# Antibody substitutions against a viral GIY-YIG domain protein

A histidine on a target loop, ringed by side chains from both antibody chains, is the landmark of this site. The target is a GIY-YIG domain-containing protein from a viral metagenome, and the binder is an antibody Fv. All structures and effects on binding described here are computed from models of the interface, not measured.

Target sequence: MEGPWYCYILRNKNPQYAHLTYNGSTNSPKRRLRQHNEEISGGARYTHGRGGGWEIYALVTGFPDHKNALSCEWRIKHTLGQPGKRPPHHCGMRGRIIGLGEVLKLDRWTKQCAMANKDMNLTLYLAHDVVGLIDVETLPANIDMFAGIPEF

Starting design: VH: QVQLVQSGAEMKKPGSSVKVSCKASGGTSRILELDWVRQAPGQGLEWMGGIDSSIVDKKYAEKFQGRLTITADRATNTAYMELSSLRFEDTAIYYCARGQWRSPSLNYFYYWGQGTLVTVSS VL: DIVMTQSPLSLPVTPGEPASISCRSNQSLLHNNGLNYLNWYLQRPGQSPQVLIYFSSTRAPGVPDRFSGSGSGTDFTLKISRVEAEDVGVYYCMQRKHRRATFGPGTKVDIK

Co-folded model of the target and the binder:
């Protein structure tokens, strides 16, 4: 059993990059964030060259394995379930959270997922300033939601 | 309504250990994140440590590192603290505390247990 | 470590009159999201603590509007506009900007 695995969404604290977001998955959020912030090697091309400033503002965990987390990561990036751009209302700092809320209502991340989402115990963490963008009453009962991002 | 119900008072000798339980009940409340706070007689509140089962994380105040263990059992919806090598100054009321259910903030304590008095005397 | 102080430590009050409690942190509790991670608790005699105010100024559900919180950064204030007999107890500020919470020493509010 590997774990725990996380899906995360980043925003940038620098006002000139406040329009940028990035999502990924990891089993080590602290180390991964340091990579994105260029404190250690191994970040992503998209997050490179921004002078750091990246922070996690949405975090999901409770996946049964790495493969499931990767499927969720893909679906967070492709909220309509197909390759290509997200619709405009799922883009940007606020739009990514709205899109995440829709992803979390799905029965499965993708057709190929062996496990129905309702059979997992998922936990969602949202930064306080975006927690209101997801109505907890609309989430499936197997998902617990917290205001605030854990420190790792 | 969510309730945190703790185990009963304990009388302990110096050098022994105590294990206090905290069970969440009511609604769909689950123990995912929970902290322990103690209060010696006539003293203020002191944070001891906490657990977040969702991220497999435990944190302890430095003064308790090495003798405090916090665990949680999701199946029974119960958290525990165990404090070893007890001293006279460990005499206190021990509280469990957590945020509000189904959108709790990680940054304040909303639900508190009733407290468990642990008396350490020879 | 974040250190919290409170002033005064003892506050005798007359019912119907205002009261004010100060809390100070040795580090800023202001987060980049604009919130101050400073909370106020009341512990009435023989009872568990209860949250009154969170994020410096937001009243918890069921808390009367005679309680208000203010301040930012390192300096915070809890005010009771008109003290009532049921307000007797010990008031604690607490920071939880970080996982390791820190309480102030408490302010004991008593009727004169």
């Amino acid at each position: 059993m590997e774990g725990p695995w996380y899906c995360y969404i980043l925003r940038n604290k620098n006002p000139q990059y406040a329009h940028l977001t990035y999502n990924g998955s990891t089993n080590s959020p602290k180390r991964r964030l340091r990579q994105h912030n260029e404190e250690i090697s191994g970040g992503a091309r998209y997050t490179h060259g921004r002078g750091g400033g990246w922070e996690i503002y949405a975090l999901v965990t409770g996946f049964p394995d790495h493969k499931n987390a990767l499927s969720c990561e893909w679906r967070i990036k492709h909220t309509l379930g197909q390759p290509g751009k997200r619709p405009p209302h799922h883009c940007g700092m606020r739009g990514r959270i709205i899109g995440l809320g829709e992803v979390l209502k799905l029965d499965r991340w993708t057709k190929q997922c062996a496990m129905a989402n309702k059979d997992m115990n998922l936990t969602l963490y949202l930064a306080h300033d975006v927690v209101g963008l997801i109505d907890v009453e609309t989430l499936p009962a197997n998902i617990d939601m917290f205001a605030g991002i854990p420190e790792f | 309504q969510v309730q945190l119900v703790q185990s009963g008072a304990e009388m302990k000798k110096p050098g022994s250990s105590v294990k206090v339980s905290c069970k969440a009940s009511g609604g769909t409340s689950r123990i995912l994140e929970l902290d322990w706070v103690r209060q010696a007689p006539g003293q203020g509140l002191e944070w001891m440590g906490g657990i977040d089962s969702s991220i497999v994380d435990k944190k302890y105040a430095e003064k308790f590192q090495g003798r405090l263990t916090i665990t949680a059992d999701r199946a029974t919806n119960t958290a525990y603290m165990e404090l070893s090598s007890l001293r006279f100054e460990d005499t206190a009321i021990y509280y469990c505390a957590r945020g509000q259910w189904r959108s709790p903030s990680l940054n304040y304590f909303y639900y508190w247990g009733q407290g468990t008095l642990v008396t350490v005397s020879s | 470590d974040i250190v919290m102080t409170q002033s005064p430590l003892s506050l005798p009050v007359t019912p119907g009159e205002p009261a004010s409690i100060s809390c100070r942190s040795n580090q800023s509790l202001l987060h980049n999201n604009g919130l101050n991670y400073l909370n106020w608790y009341l512990q009435r005699p023989g009872q568990s603590p209860q949250v009154l105010i969170y994020f410096s100024s937001t009243r918890a559900p069921g808390v009367p509007d005679r309680f208000s919180g203010s301040g930012s950064g390192t300096d915070f204030t809890l005010k009771i506009s008109r003290v009532e007999a049921e307000d007797v107890g010990v008031y604690y500020c607490m920071q939880r900007k970080h996982r390791r919470a820190t309480f102030g020493p408490g302010t004991k509010v008593d009727i004169k």

H: and L: mark the antibody's heavy and light chains, each numbered sequentially. Residues without a prefix, such as the landmark His128, are the target's. Each variant is built on and compared with the incumbent, the best design so far.

## H:isoleucine 55 to valine and H:valine 56 to aspartate

Can CDR-H2 give up some hydrophobic surface? H:Ile55 nestles among Tyr6, Tyr125, Pro150 and Phe152, with a backbone hydrogen bond to Tyr6, while H:Val56 rests on Pro4.

The variant underperforms in silico and has no reliable pose. A shorter side chain and a new charge may both suit this nonpolar patch poorly.

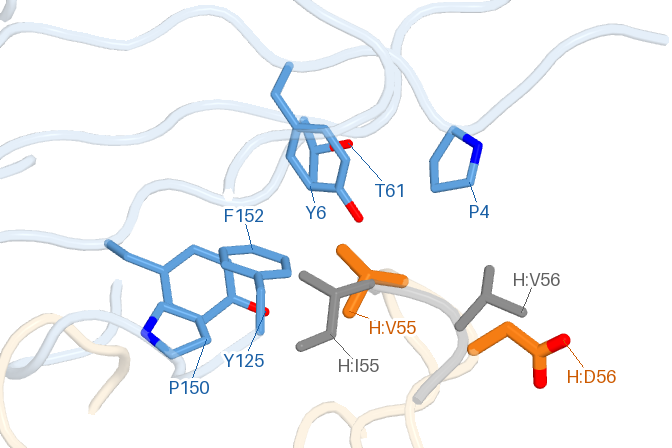
H:isoleucine 55 to valine and H:valine 56 to aspartate, overlaid on the earlier pose near Pro4, Tyr6 and Tyr125, with old side chains gray, new ones orange and target residues blue. Dashes in these pictures mark polar contacts in a single prediction; only those that persist from model to model count as bonds in the text.

## H:arginine 30 to aspartate and L:phenylalanine 55 to tyrosine

What follows from reversing a charge and adding a hydroxyl? H:Arg30 in CDR-H1 forms a salt bridge with Asp144, and L:Phe55 in CDR-L2 lies against His128.

The pair is expected to hurt, and the antibody cannot be placed confidently. Repulsion from Asp144 is plausible, though the tyrosine may contribute.

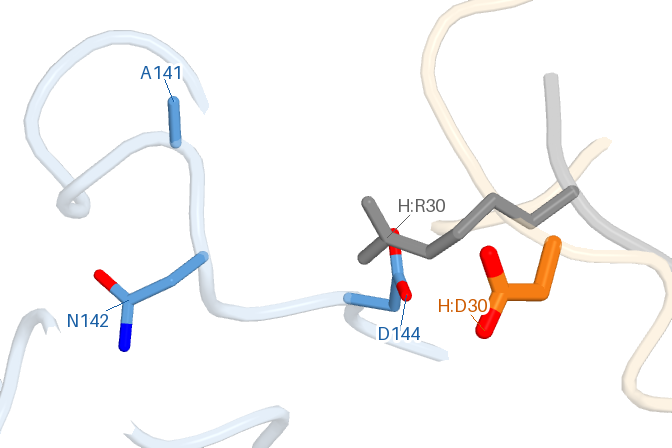
H:arginine 30 to aspartate, overlaid on the earlier pose near Asn142 and Asp144.

## H:serine 54 to threonine

How does an extra methyl group fare here? H:Ser54 packs against Thr123 and hydrogen-bonds to it.

The modelled interface deteriorates, leaving no dependable pose. Threonine keeps the hydroxyl, so its branch may be crowding the target strand.

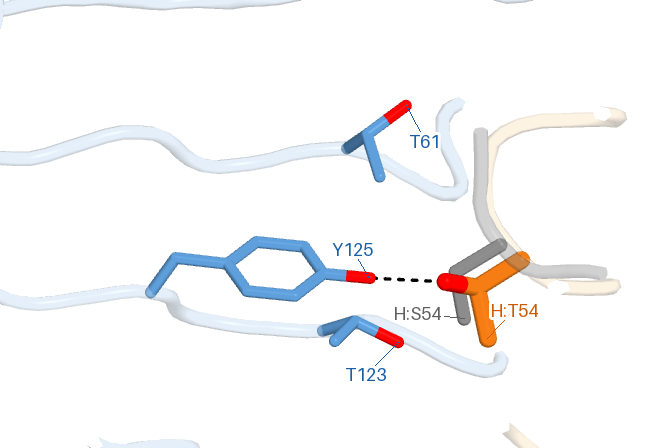
H:serine 54 to threonine, near Thr61, Thr123 and Tyr125.

## H:aspartate 52 to phenylalanine and H:serine 103 to tyrosine

Do aromatic rings suit these positions? H:Asp52 hydrogen-bonds to Tyr125, and H:Ser103 in CDR-H3 grazes Val131 and Met145.

This variant underperforms in silico, with its placement uncertain. Either ring could be too bulky, and phenylalanine cannot make the aspartate's hydrogen bond.

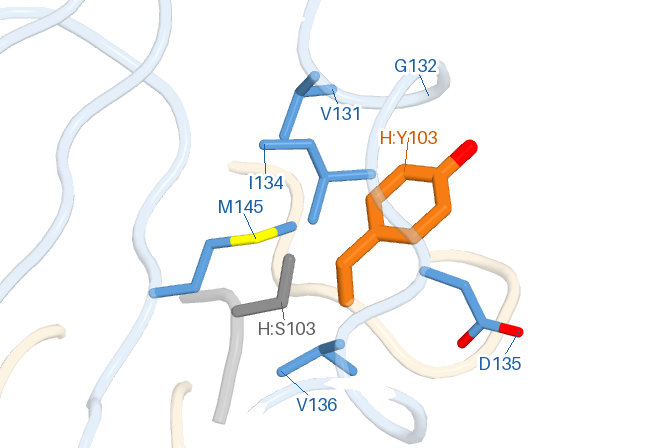
H:serine 103 to tyrosine, near Val131, Val136 and Met145.

## H:aspartate 52 to glutamate, H:aspartate 57 to leucine, H:tryptophan 101 to threonine and L:leucine 35 to valine

What happens when the rim is reshaped? H:Asp52 bonds to Tyr125, H:Asp57 has no consistent partner, H:Trp101 brushes Asp144, and L:Leu35 packs against His128.

The modelled interface improves, making this the incumbent. H:Glu52 only grazes Pro150, H:Leu57 Glu151 and L:Val35 His128, while H:Thr101 has no stable contact. These light touches do not explain the gain, although removing an acid near Glu151 might ease repulsion. No substitution can be credited individually.

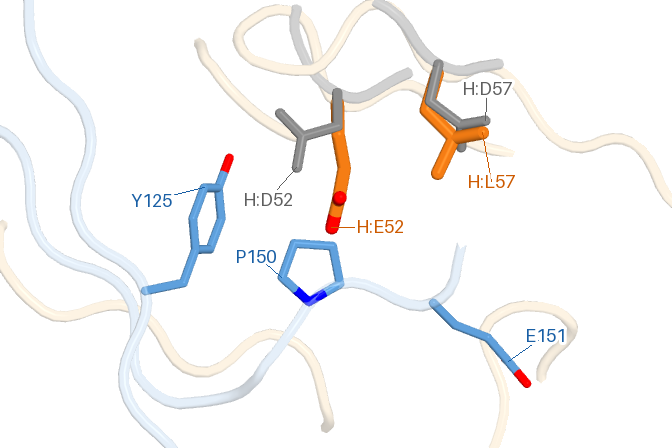
H:aspartate 52 to glutamate and H:aspartate 57 to leucine, near Tyr125, Pro150 and Glu151.

## L:histidine 98 to asparagine

Can an amide stand in for a ring in CDR-L3? L:His98 both packs against Glu151 and hydrogen-bonds to it.

The substitution is expected to hurt badly, and no trustworthy pose emerges. Asparagine can also donate hydrogen bonds, but probably lacks the reach and flat surface that histidine offers this glutamate.

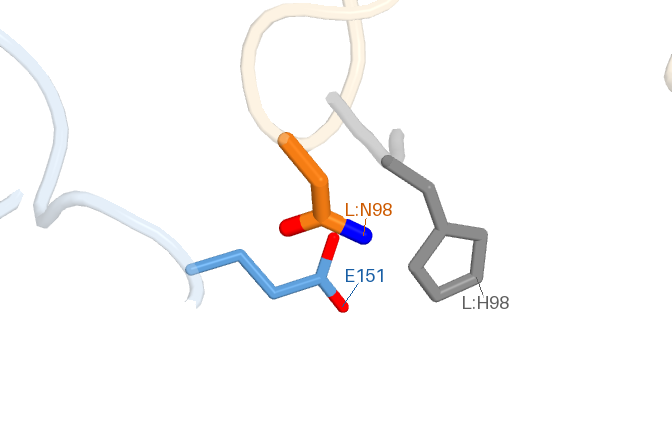
L:histidine 98 to asparagine, beside Glu151.

## H:serine 54 to alanine and L:asparagine 33 to glutamate

What comes of removing a hydroxyl and adding an acid? In the incumbent, H:Ser54 packs on Thr123 and bonds to Tyr125. L:Asn33 in CDR-L1 skims Arg11, His128 and Asp129.

The variant outperforms in silico, and both substitutions carry forward. H:Ala54 still rests on Thr123, while L:Glu33 packs on His128 and bonds to its backbone. H:Arg102 trades a bond to the Val136 backbone for packing and a salt bridge with Glu137. H:Ser105 loses its bond to His128, and H:Leu106 its contact with Gly148. The gain could come from either substitution, but the hydroxyl at H:54 appears dispensable.

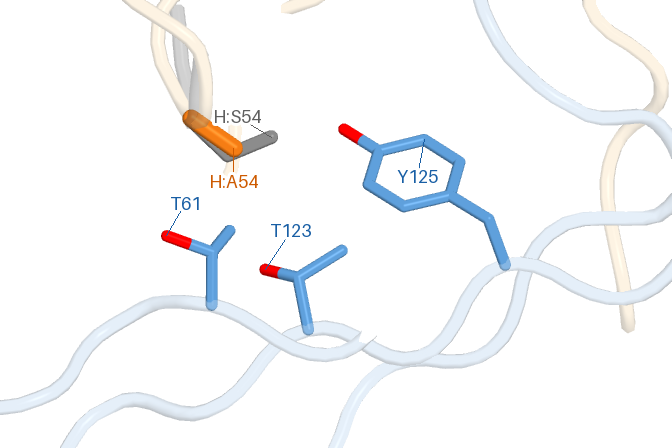
H:serine 54 to alanine, near Thr61, Thr123 and Tyr125.

## H:leucine 57 to methionine, H:serine 103 to aspartate, H:leucine 106 to isoleucine and H:asparagine 107 to aspartate

How do similarly sized replacements behave? H:Leu57 brushes Glu151, and H:Ser103 skims Val136, Met145 and Ala147. H:Leu106 packs among Tyr125, Phe146 and Pro150, and H:Asn107 bonds to His128.

The modelled interface deteriorates sharply, without a credible pose. Added acids may be unwelcome on this already acidic surface, or isoleucine's branching may fit poorly; the effects cannot be separated.

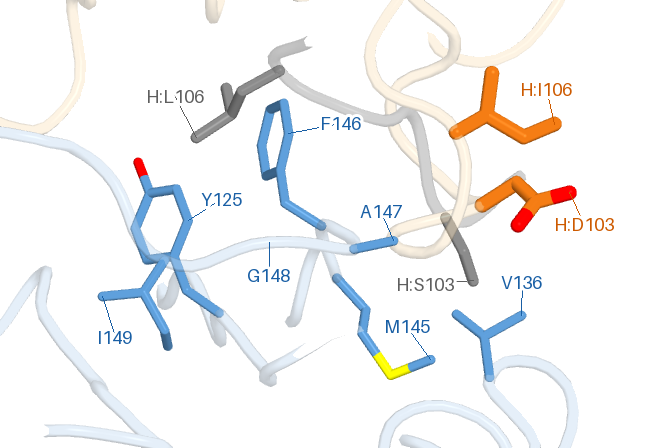
H:leucine 106 to isoleucine and H:serine 103 to aspartate, overlaid on the earlier pose near Tyr125, Met145 and Phe146.

## L:valine 35 to serine

What does a small polar residue do beside the landmark histidine? L:Val35 by now packs against His128.

The substitution is expected to help, and the variant becomes the incumbent. L:Ser35 has no persistent target contact. Elsewhere, H:Leu106 regains Gly148, and H:Glu52 loses a bond it had formed to Tyr125. The progression from leucine through valine to serine suggests that less bulk lets neighbours settle around His128, though only this step is isolated.

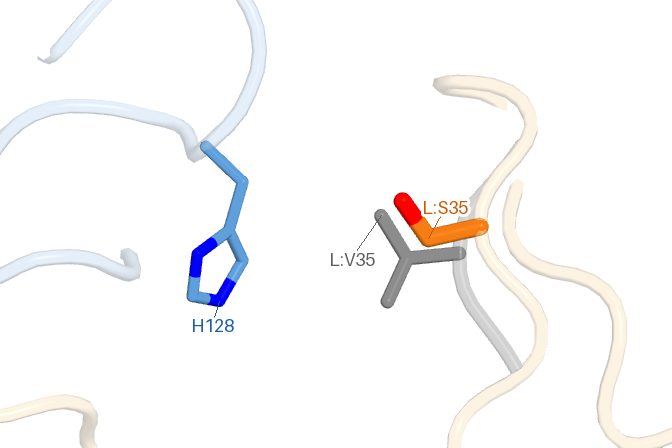
L:valine 35 to serine, beside His128.

## H:arginine 30 to asparagine and H:proline 104 to valine

How do these contacts with a target strand respond to change? H:Arg30 pairs with Asp144. H:Pro104 packs on Phe146 and makes a backbone-to-backbone bond with Ala147.

In silico, the variant underperforms by a wide margin. H:Asn30 scarcely reaches Asp144, whereas H:Val104 keeps the proline's contacts and adds a backbone bond to Met145. That addition apparently cannot offset losing the salt bridge, proline's rigidity, or both.

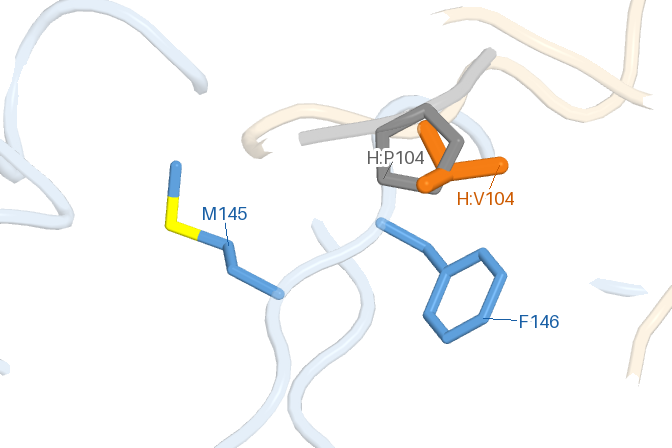
H:proline 104 to valine, near Met145 and Phe146.

## H:alanine 54 to glycine, H:leucine 57 to phenylalanine, L:phenylalanine 55 to glutamate and L:arginine 99 to glycine

What is the effect of changing size and charge across both chains? H:Ala54 rests on Thr123, H:Leu57 grazes Glu151, and L:Phe55 lies against His128. L:Arg99 packs on Glu151 and bonds to it through the backbone.

The set is expected to hurt substantially, and the pose is unresolved. Lost packing at Thr123, His128 and Glu151 could each contribute, as could the glycines' flexibility.

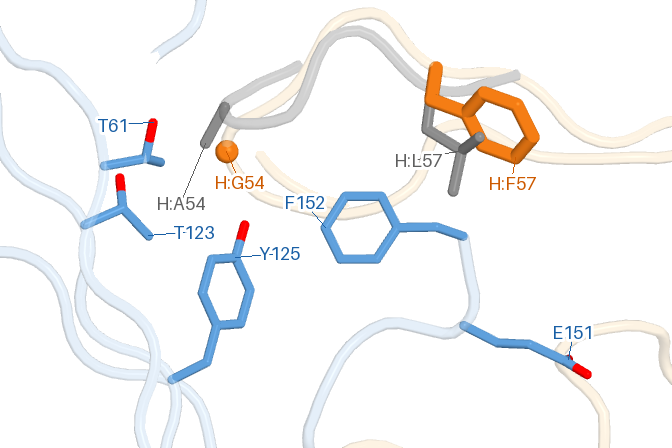
H:leucine 57 to phenylalanine and H:alanine 54 to glycine, overlaid on the earlier pose near Thr123, Tyr125 and Glu151.

## H:glutamate 33 to phenylalanine, H:alanine 54 to proline, H:arginine 102 to phenylalanine and H:serine 103 to lysine

How do larger or stiffer residues fare? H:Glu33 packs on Phe146 and H:Ala54 on Thr123. H:Arg102 lies along helical Val136 and Glu137, forming a salt bridge with the latter, and H:Ser103 skims Val136 and Met145 through Ala147.

The modelled interface deteriorates greatly, with no convincing placement. Phenylalanine cannot keep the salt bridge, but crowding or a distorted CDR-H2 could also be responsible.

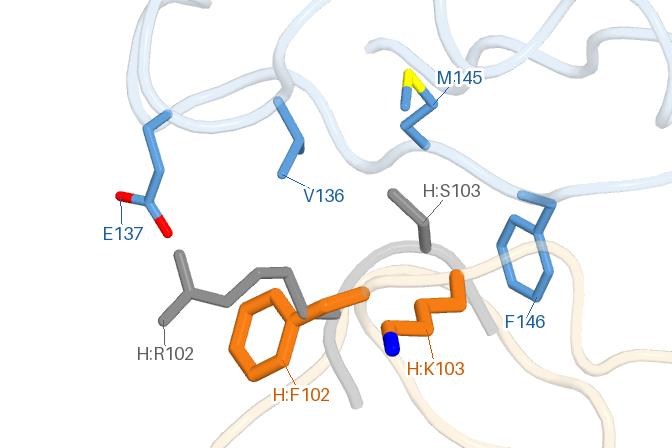
H:arginine 102 to phenylalanine and H:serine 103 to lysine, near Val136, Glu137 and Met145.

## H:serine 103 to glycine

Does this side chain matter? H:Ser103 only lightly touches Val136, Met145, Phe146 and Ala147.

The variant underperforms heavily in silico. H:Gly103 makes backbone bonds with Met145 and Ala147, while H:Arg102 leaves Glu137 for the backbones of Val136 and Ile143. Serine may hold the loop in a shape that presents the arginine to Glu137. Since the larger replacements also appeared only in losing variants, both its size and its restraint may count.

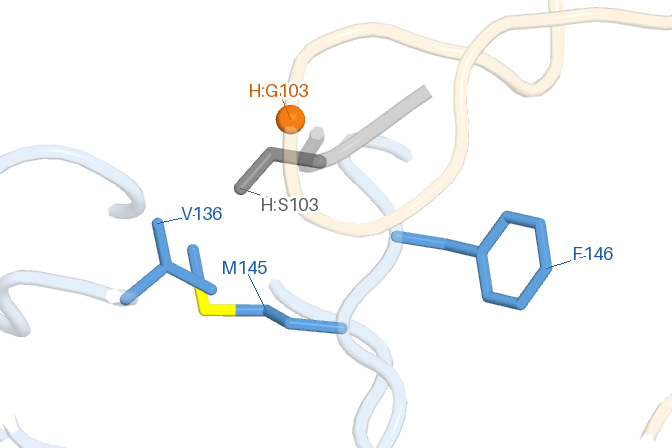
H:serine 103 to glycine, near Val136, Met145 and Phe146.

## H:isoleucine 55 to valine and H:proline 104 to valine

What do these valines do together? H:Ile55 sits among Tyr6, Tyr125, Pro150 and Phe152, and H:Pro104 engages Phe146 and Ala147.

The combination is expected to hurt. H:Val55 keeps the isoleucine's partners, and H:Val104 keeps the Ala147 bond but loses Phe146. L:Glu33 gains packing on Asp129, and H:Arg102 again leaves Glu137, this time for the backbones of Val136 and Leu139. A looser CDR-H3 is a plausible cause, although neither valine is tested alone.

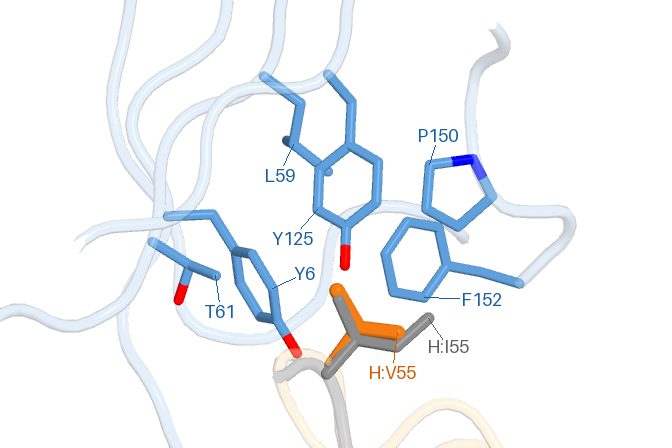
H:isoleucine 55 to valine, near Tyr6, Tyr125, Pro150 and Phe152.

## The final design and the target's preferences

The best design overall is the variant that introduced L:Ser35. It also carries H:Glu52, H:Ala54, H:Leu57, H:Thr101 and L:Glu33. It far outperforms the start in silico, with moderate confidence in its predicted interface.

Final design: VH: QVQLVQSGAEMKKPGSSVKVSCKASGGTSRILELDWVRQAPGQGLEWMGGIESAIVLKKYAEKFQGRLTITADRATNTAYMELSSLRFEDTAIYYCARGQTRSPSLNYFYYWGQGTLVTVSS VL: DIVMTQSPLSLPVTPGEPASISCRSNQSLLHNEGSNYLNWYLQRPGQSPQVLIYFSSTRAPGVPDRFSGSGSGTDFTLKISRVEAEDVGVYYCMQRKHRRATFGPGTKVDIK

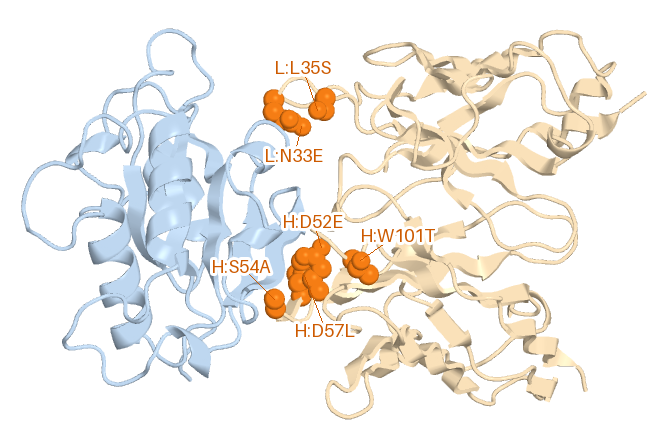
The whole final complex, with the target pale blue, the binder pale orange and side chains that differ from the start as orange spheres.

The predictions favor a hydrophobic centre: H:Ile55 and H:Leu106 against Tyr125, Pro150 and their neighbours, H:Val56 on Pro4, and H:Leu32 and H:Pro104 on Phe146. The backbones of H:Pro104 and H:Leu106 bond to Ala147. Around this centre, the target's acids suit positive or hydrogen-bonding partners: H:Arg30 for Asp144, H:Arg102 for Glu137, and L:His98 with L:Arg99 for Glu151.

At His128, the models favor aromatic packing from L:Tyr37 and L:Phe55, a hydrogen bond from H:Asn107, and a small residue at L:35. L:Glu33 ends up close to the like-charged Asp129, so its own benefit is uncertain.

The clearest things to avoid, each tested alone, are asparagine at L:98, glycine at H:103 and threonine at H:54. Combined substitutions also caution against replacing either heavy-chain arginine or H:Pro104, or shortening H:Ile55. Extra backbone bonds do not rescue the predicted interface in variants that lose a salt bridge.